Mutating an antibody Fv against a phosphopantetheine-binding protein

The starting design is an antibody Fv that sits against a patch of helices and loops on its target, a phosphopantetheine-binding protein from Actinomycetes. All structures and binding outcomes here come from computed models of the complex rather than from measurement.

Target sequence: MTNGAVQGVSAIPGERELRLLLAAPLELAEPAELDADANLVLLGLSSLEIMRMVGRWNKAGIPADFEALIEVPTLRAWVTYFAGLETSR

Starting design: VH: QVQLVQSGAEVKKPGSSVKVSCKASGGTLSDYYVSWVRQAPGQGLEYLGYILFELSIPNYNEKFKGRVTITADKSTSTAYMELSSLRSEDTAVYYCARPLPRSEGGGPGIYVWGQGTMVTVSS VL: DVVMTQSPLSLPVTLGQPASISCRSSQSLLDSNGNLRLNWFQQRPGQSPRRLIYKGSNRVSGVPDRFSGSGSGTDFTLKISRVEAEDVGVYYCMQNLDNPRTFGQGTKLEIK

In silico complex, binder last:
């Protein structure tokens, strides 16, 4: 009964989930191919796609902030950002 | 070698729905997105959307949002595309595709495609 | 949506002669990294489409070097230096800068 609740409780995206989410908009054959320090916007990740991700996270109870994500748009920065959300209120 | 095997051809009446399956064999879908594209007879290609298979997160062409549903069944390695409220203009061959990485004999820009599913909408 | 317009829509070519297909986009396809988000696909009769060119000019592995892509901004060209019988089919440009991805109408290449 609480399968979704268990996943939702630890729904903060980790590196693997972020790599999977980015694969389609960036057309990556394997998510592991993404350089963690590459600028995602320069690789072709649109503002609209980022806003869609933020919207999905917010609907799931993850208080993602579009401006924070666009400030340093790299996989490494996003992993650090979301890890910080787990430890804050 | 990975293959995407699609369900067979369908003849449908206007107003009904169709659900096309796309099953991976000799490989997996879990690390990939699966795209859906269609082609009306004598017409160009039209993108419907994709699904992040592992996460079951779809993305749709807004033209079809509200009529198209893309889903994933991890237990059978099968993606589905369902199109509702069918019209004669929906007559097309429907294709699924996923990336084909170097480890499977592909590379940048290379996809494996399903064989196509003809959907005919006629009264 | 980004509109992709191809010309010509029908292209009869003599074997061994060059062929050229044009594609125009309704907006620039240049991304912020300077890559052209323009692709060319080939669909042989009775087959699924396959990508020939990505990022404007990069040939997909296994595509013969007689195929080349070029262009800038909104104007793009696919060239076949010497048409062979196996090149018969329909060619599509496709943009992947913005969602949804959109295709041109197609150019049917035939041997005359």
């Amino acid at each position: 009964m609480t399968n979704g609740a268990v996943q939702g409780v630890s729904a903060i995206p980790g590196e693997r989930e972020l790599r999977l989410l980015l694969a389609a908009p960036l057309e990556l054959a394997e998510p592991a191919e993404l350089d963690a320090d590459a600028n995602l916007v320069l690789l072709g990740l649109s503002s609209l796609e980022i806003m869609r991700m933020v919207g999905r996270w917010n609907k799931a109870g993850i208080p993602a902030d579009f401006e924070a994500l666009i400030e340093v748009p790299t996989l490494r920065a996003w992993v650090t950002y979301f890890a910080g959300l787990e430890t804050s209120r | 070698q990975v293959q995407l095997v699609q369900s067979g051809a369908e003849v449908k009446k206007p107003g009904s729905s169709v659900k096309v399956s796309c099953k991976a064999s000799g490989g997996t879908l879990s690390d990939y997105y699966v795209s859906w594209v269609r082609q009306a007879p004598g017409q160009g290609l039209e993108y419907l959307g994709y699904i992040l298979f592992e996460l079951s997160i779809p993305n749709y062409n807004e033209k079809f949002k509200g009529r198209v549903t893309i889903t994933a069944d991890k237990s059978t390695s099968t993606a589905y595309m369902e199109l509702s409220s069918l019209r004669s203009e929906d007559t097309a061959v429907y294709y699924c595709a996923r990336p084909l990485p170097r480890s499977e004999g592909g590379g940048p820009g290379i996809y494996v495609w399903g064989q196509g599913t003809m959907v005919t909408v006629s009264s | 949506d980004v509109v992709m317009t191809q010309s010509p829509l029908s292209l009869p070519v003599t074997l061994g002669q060059p062929a050229s297909i044009s594609c125009r986009s309704s907006q620039s396809l240049l991304d912020s990294n300077g890559n052209l988000r323009l692709n060319w696909f080939q669909q042989r009769p009775g087959q699924s489409p396959r990508r020939l060119i990505y990022k404007g000019s990069n040939r997909v592995s296994g595509v013969p070097d007689r195929f080349s892509g070029s262009g800038s901004g909104t104007d793009f060209t696919l060239k076949i230096s010497r048409v062979e019988a196996e090149d018969v089919g329909v060619y599509y440009c496709m943009q992947n800068l913005d969602n949804p991805r959109t295709f041109g109408q197609g150019t049917k290449l035939e041997i005359k």

Residues are numbered sequentially along each chain, not by an antibody scheme. Heavy-chain CDR-H2 lies against the helix bearing target Leu20, Leu21 and Ala24, while CDR-H3 covers target Ala29 and Glu30 in the following loop. In that loop, target Glu27 forms salt bridges with light-chain Arg51 and Arg101 and a hydrogen bond with light-chain Asn96. Each design below is made from, and compared with, the best one so far, called the working design.

1. With heavy-chain G109R, predicted binding to the target is improved. Glycine at this CDR-H3 position makes no lasting contact, whereas arginine brings a positive charge to target Glu27 and forms a salt bridge. Heavy-chain Tyr111 also gains a hydrogen bond to that glutamate, although light-chain Asn99 loses one to target Glu49. The mutation is carried forward.

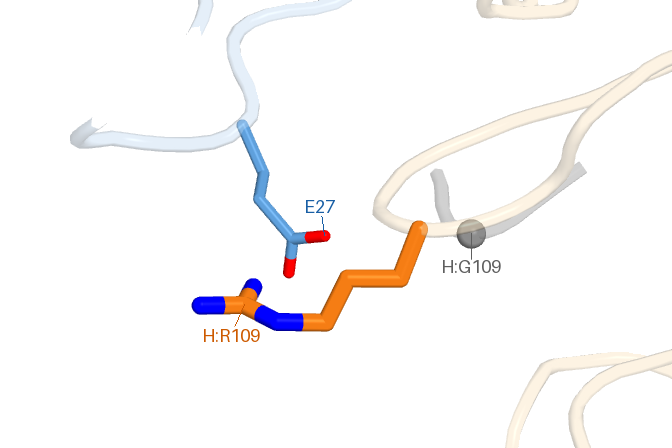
Heavy-chain G109R beside target Glu27, with the old side chain in gray, the new one in orange and the target in blue. Dashes in these pictures mark polar contacts in a single prediction; the text goes by what most predictions agree on, which may be fewer bonds.

2. Grafting light-chain R101Y onto the working design greatly loosens its predicted grip. This CDR-L3 arginine lies against target Glu27, pairs with its charge and hydrogen-bonds to the backbone of target Ala24. The tyrosine variant cannot be placed reliably on the target, so loss of the charge is only a likely explanation. Arginine stays.

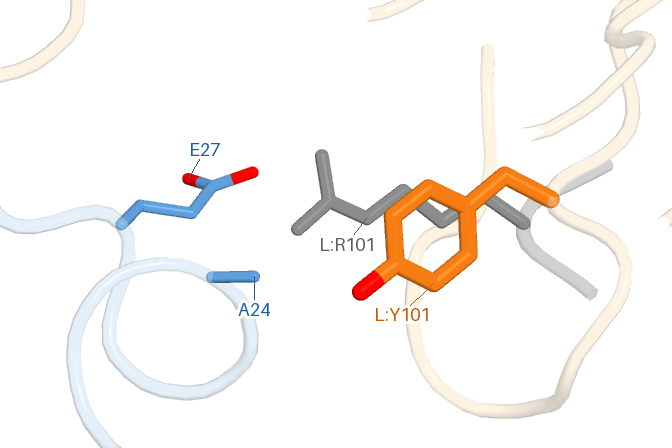
Light-chain R101Y with target Ala24 and Glu27.

3. The heavy-chain L52A variant shows a large gain in predicted affinity. Leucine in CDR-H2 rests on target Leu21, while alanine only grazes target Leu20. Nearby, however, heavy-chain Ile57 now meets target Leu21, the heavy-chain Pro58 backbone hydrogen-bonds to target Arg56, and heavy-chain Asn59 bonds to target Arg52. Heavy-chain Tyr33 loses contact with target Glu27. The smaller side chain probably lets the loop settle closer, and it joins the working design.

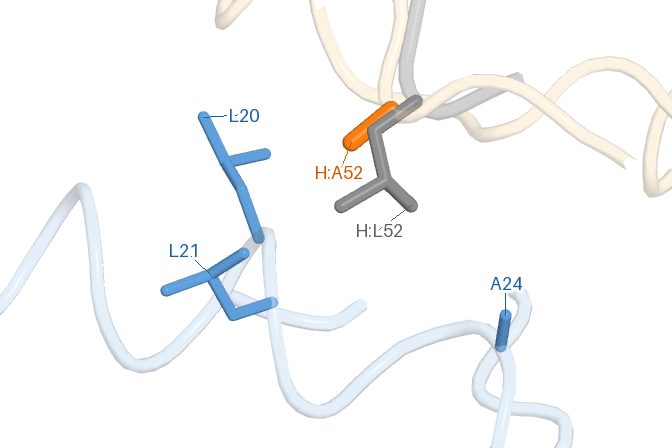
Heavy-chain L52A with target Leu20, Leu21 and Ala24.

4. Predicted binding after light-chain N33Y is about the same. The CDR-L1 asparagine hydrogen-bonds to the backbone of target Val41 and Leu42 and touches the latter, whereas tyrosine lies against both without those bonds. Nonpolar contact seems to offset the lost polar contact. Asparagine is retained.

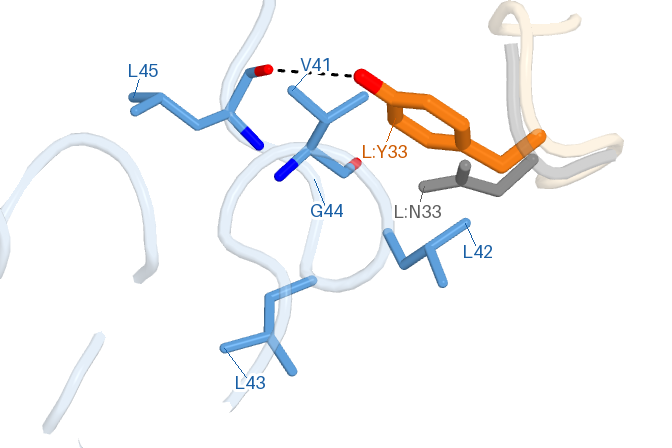
Light-chain N33Y with the target stretch from Val41 to Leu45.

5. Under light-chain N99S, modelled binding is essentially preserved. In the current working design, this CDR-L3 asparagine again bonds to target Glu49 and leans on target Arg52. Serine hydrogen-bonds to that arginine instead, apparently a fair exchange, and is not adopted. The bond from heavy-chain Asn59 to target Arg52 disappears, as it also does in design 4, without evident cost.

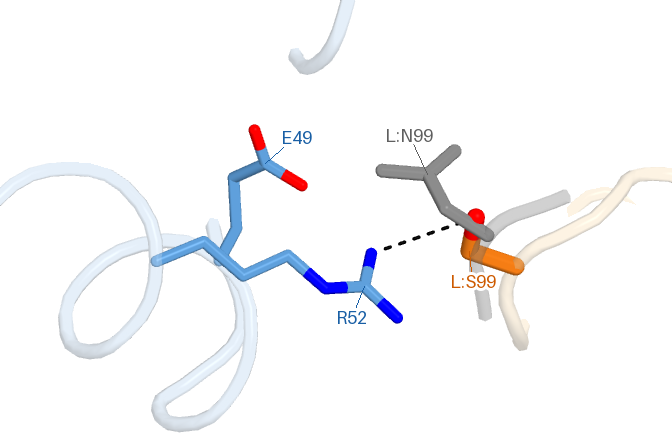
Light-chain N99S with target Glu49 and Arg52.

6. Adding heavy-chain R109G/light-chain N96R loosens the predicted grip. The new CDR-L3 arginine replaces a hydrogen bond to target Glu27 with a salt bridge and reaches the backbone of target Pro25. Meanwhile, that glutamate loses its bonds to heavy-chain Arg109 and Tyr111. The mutations are not separated here, but the light-chain arginine appears unable to stand in for the heavy-chain one. Neither is kept.

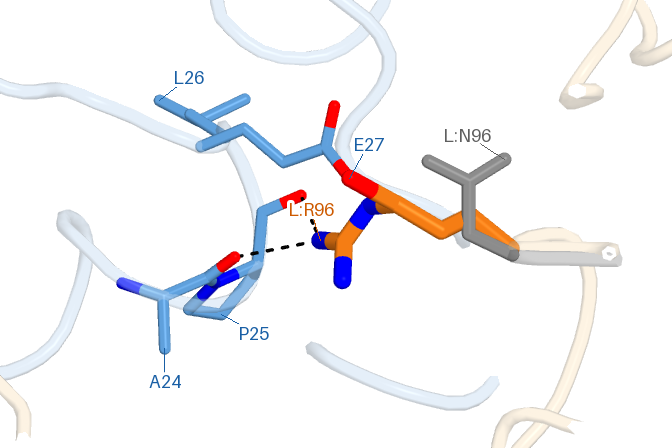
Light-chain N96R with target Ala24, Pro25, Leu26 and Glu27.

7. The light-chain L97Q variant is roughly level with the working design in predicted affinity. Neither leucine nor glutamine at this CDR-L3 position holds a contact with the target, which probably explains why the polarity matters little. Leucine remains.

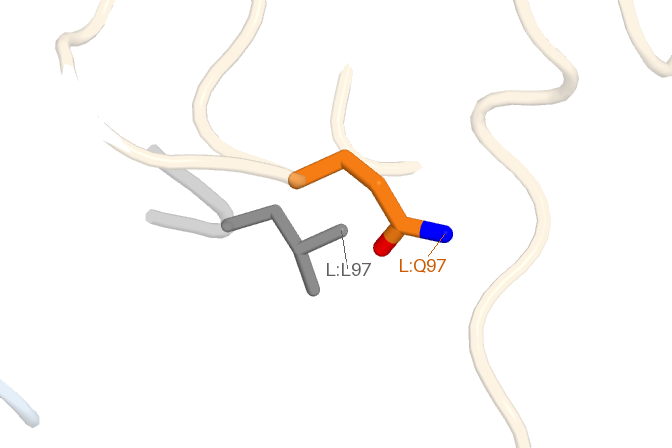
Light-chain L97Q, with no target residue near enough to draw.

8. Binding after heavy-chain Y50V/light-chain N99Y is computed to be much the same. Valine in CDR-H2 covers target Ala24 as tyrosine does, suggesting that a ring is not essential there. The new light-chain tyrosine keeps contact with target Arg52 but gives up the bond to target Glu49. Gains elsewhere, including a bond from heavy-chain Asn59 to target Arg56, may compensate. The pair is set aside.

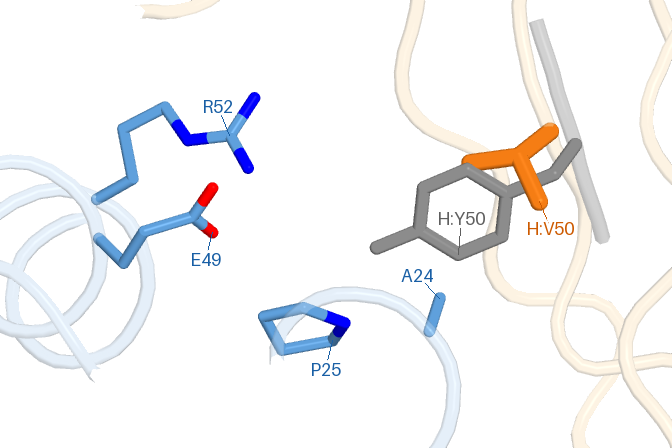
Heavy-chain Y50V with target Ala24, Pro25, Glu49 and Arg52.

9. With heavy-chain P58Q/S103P, predicted binding is severely impaired. Beforehand, the backbone of heavy-chain Pro58 bonds to target Arg56, and heavy-chain Ser103 just brushes target Glu30. The variant yields no dependable model of the complex. Because proline restricts the backbone, removing one from CDR-H2 or adding one to CDR-H3 could reshape either loop. Both mutations are dropped.

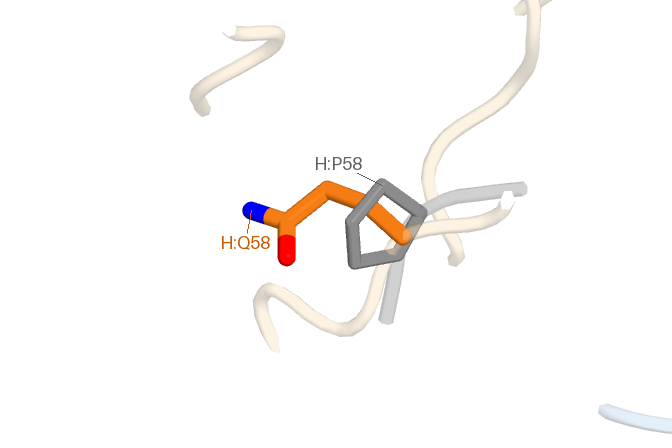
Heavy-chain P58Q laid onto the earlier design's pose, with no target residue near enough to draw.

10. Introducing light-chain N96H weakens the modelled hold on the target. Histidine still touches target Glu27 but lacks the hydrogen bond that asparagine makes to it. Together with design 6, this suggests that a compact hydrogen-bond donor suits the site better than a larger side chain. Asparagine stays.

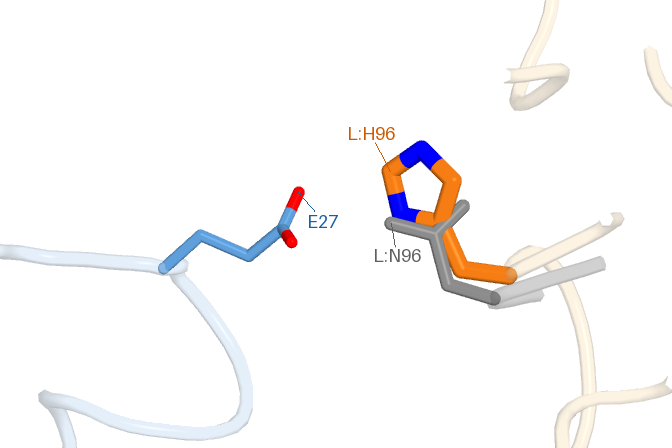
Light-chain N96H with target Glu27.

11. The light-chain S32H variant has about the same predicted affinity. Serine in CDR-L1 scarcely reaches target Val41, whereas the larger histidine rests against it. The added contact seems to contribute little, and the working design is unchanged.

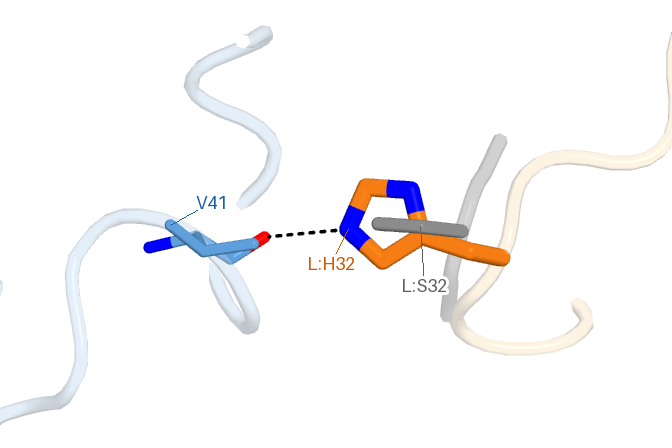
Light-chain S32H with target Val41.

12. Binding after heavy-chain P101L/light-chain L97D is predicted to be far weaker. The CDR-H3 proline contacts target Glu30, and leucine contacts target Ala29 as well. Light-chain position 97 stays off the target. Elsewhere, hydrogen bonds are lost, including those from light-chain Asn96 to target Glu27 and light-chain Asn33 to target Leu42. A less rigid CDR-H3, or a new negative charge in a loop that binds a glutamate, could be responsible. Neither mutation is kept.

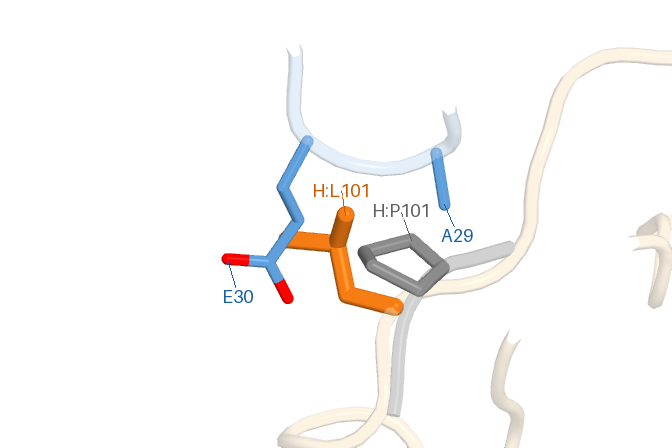
Heavy-chain P101L with target Ala29 and Glu30.

13. Under heavy-chain A52F, computed binding is greatly impaired. Alanine sits just within reach of target Leu20, and with phenylalanine no trustworthy placement emerges. Since leucine also fares much worse than alanine, the ring probably crowds a tight space against the target helix. The mutation is rejected.

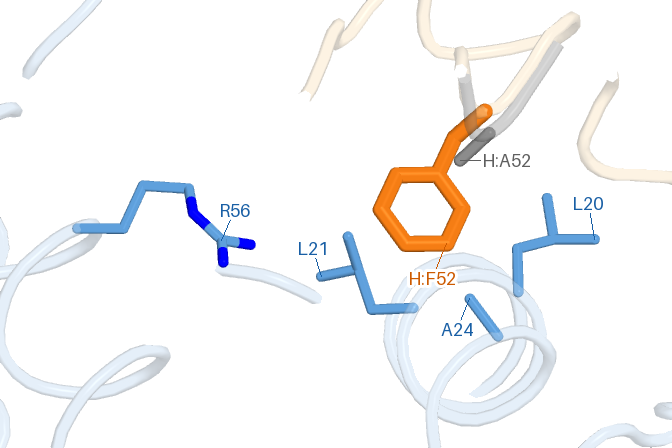
Heavy-chain A52F with target Leu20, Leu21, Ala24 and Arg56.

14. Grafting light-chain N33Y/N99S onto the working design leaves its predicted grip largely unchanged. Tyrosine again trades backbone hydrogen bonds for packing against target Val41 and Leu42. Serine loses the bond to target Glu49 and this time only skims target Arg52. The mutations are about neutral together, as they are apart, and are not retained.

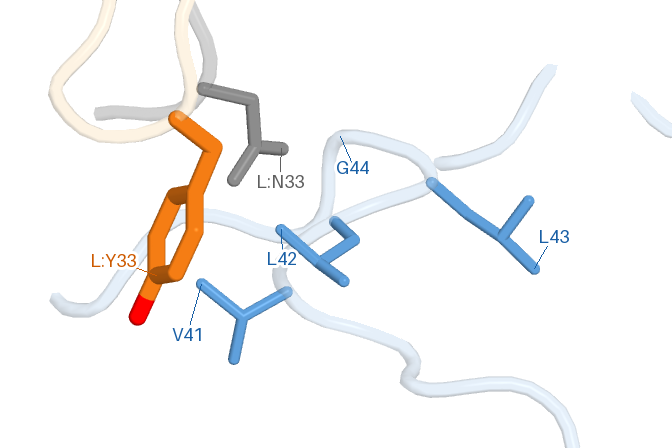
Light-chain N33Y with target Val41, Leu42, Leu43 and Gly44.

15. The heavy-chain S30N variant is near parity in predicted affinity. Serine and asparagine in CDR-H1 both make only glancing contact with target Arg16 and Leu20. Heavy-chain Glu54 gains a salt bridge to target Arg16 without apparent benefit. Serine remains.

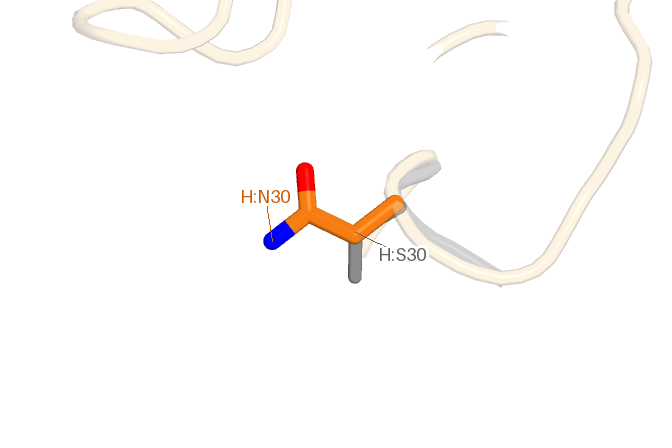
Heavy-chain S30N, with no target residue near enough to draw.

16. Binding after light-chain R37L/D98L is expected to be weaker. The CDR-L1 arginine donates a hydrogen bond to the backbone of target Gly44, and the CDR-L3 aspartate lightly touches target Leu48. Neither leucine maintains a contact. The lost bond is a plausible cause, although neither mutation is tested alone. Both are discarded.

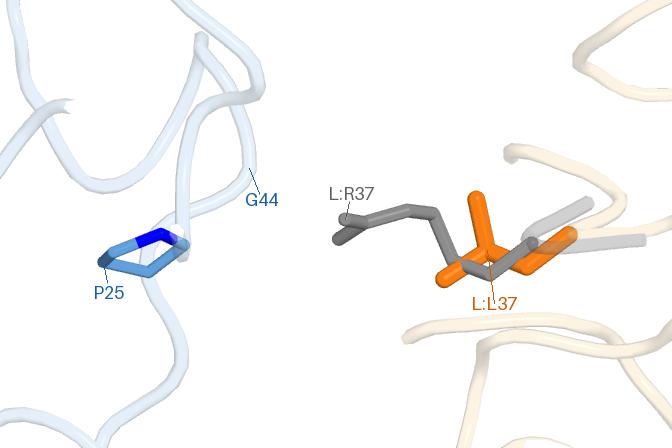
Light-chain R37L with target Pro25 and Gly44.

17. With heavy-chain Y32T/A52V, predicted binding is improved. In CDR-H1, threonine exchanges tyrosine's faint contact with target Ala29 for an equally faint one with target Leu20. Valine packs against that leucine, which alanine only grazes. It may fill the space without the crowding inferred for leucine and phenylalanine, but threonine could also contribute. Both mutations are carried forward.

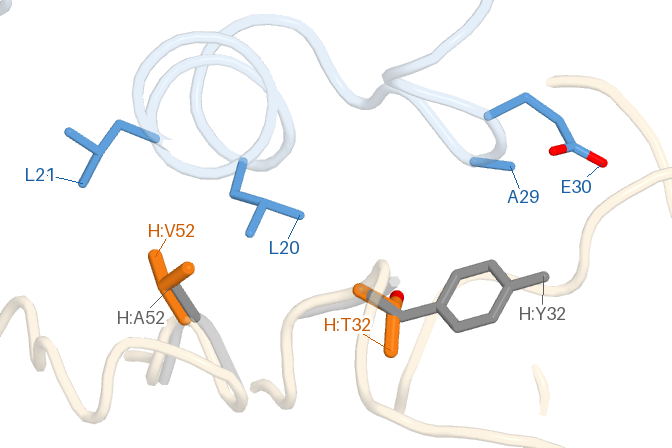
Heavy-chain Y32T/A52V with target Leu20, Leu21, Ala29 and Glu30.

Design 17 is the best overall. It differs from the start by heavy-chain Y32T/L52V/G109R and is predicted to bind far better, with a confidently modelled interface.

Final design: VH: QVQLVQSGAEVKKPGSSVKVSCKASGGTLSDTYVSWVRQAPGQGLEYLGYIVFELSIPNYNEKFKGRVTITADKSTSTAYMELSSLRSEDTAVYYCARPLPRSEGGGPRIYVWGQGTMVTVSS VL: DVVMTQSPLSLPVTLGQPASISCRSSQSLLDSNGNLRLNWFQQRPGQSPRRLIYKGSNRVSGVPDRFSGSGSGTDFTLKISRVEAEDVGVYYCMQNLDNPRTFGQGTKLEIK

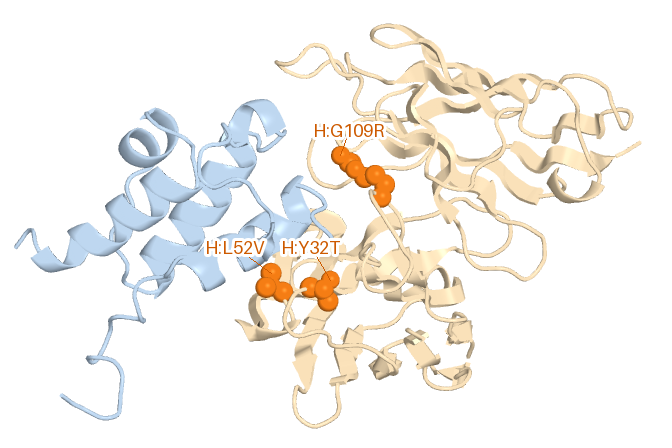
The whole final complex, with the target in pale blue, the binder in pale orange and the side chains that differ from the start as orange spheres.

The predictions favor a binder that surrounds target Glu27 with positive charges and hydrogen-bond donors. Heavy-chain Arg109 and light-chain Arg51 and Arg101 supply the charges, while heavy-chain Tyr111 and light-chain Asn96 supply hydrogen bonds. Against target Leu20 and Leu21, they favor a small nonpolar residue, valine or alanine, at heavy-chain position 52, alongside heavy-chain Leu55 and Ile57. Heavy-chain Asp31 pairs with target Arg16, and heavy-chain Pro99 and Pro101 cover the target loop at Ala29 and Glu30. Light-chain positions 32, 33 and 99 and heavy-chain position 30 tolerate the replacements tried.

The models disfavor bulk at heavy-chain position 52 and mutations that strip target Glu27 of a bonding partner. On the less certain evidence of paired mutations, they also favor leaving the proline pattern of the heavy-chain loops intact, keeping light-chain Arg37 and avoiding an acidic residue at light-chain position 97.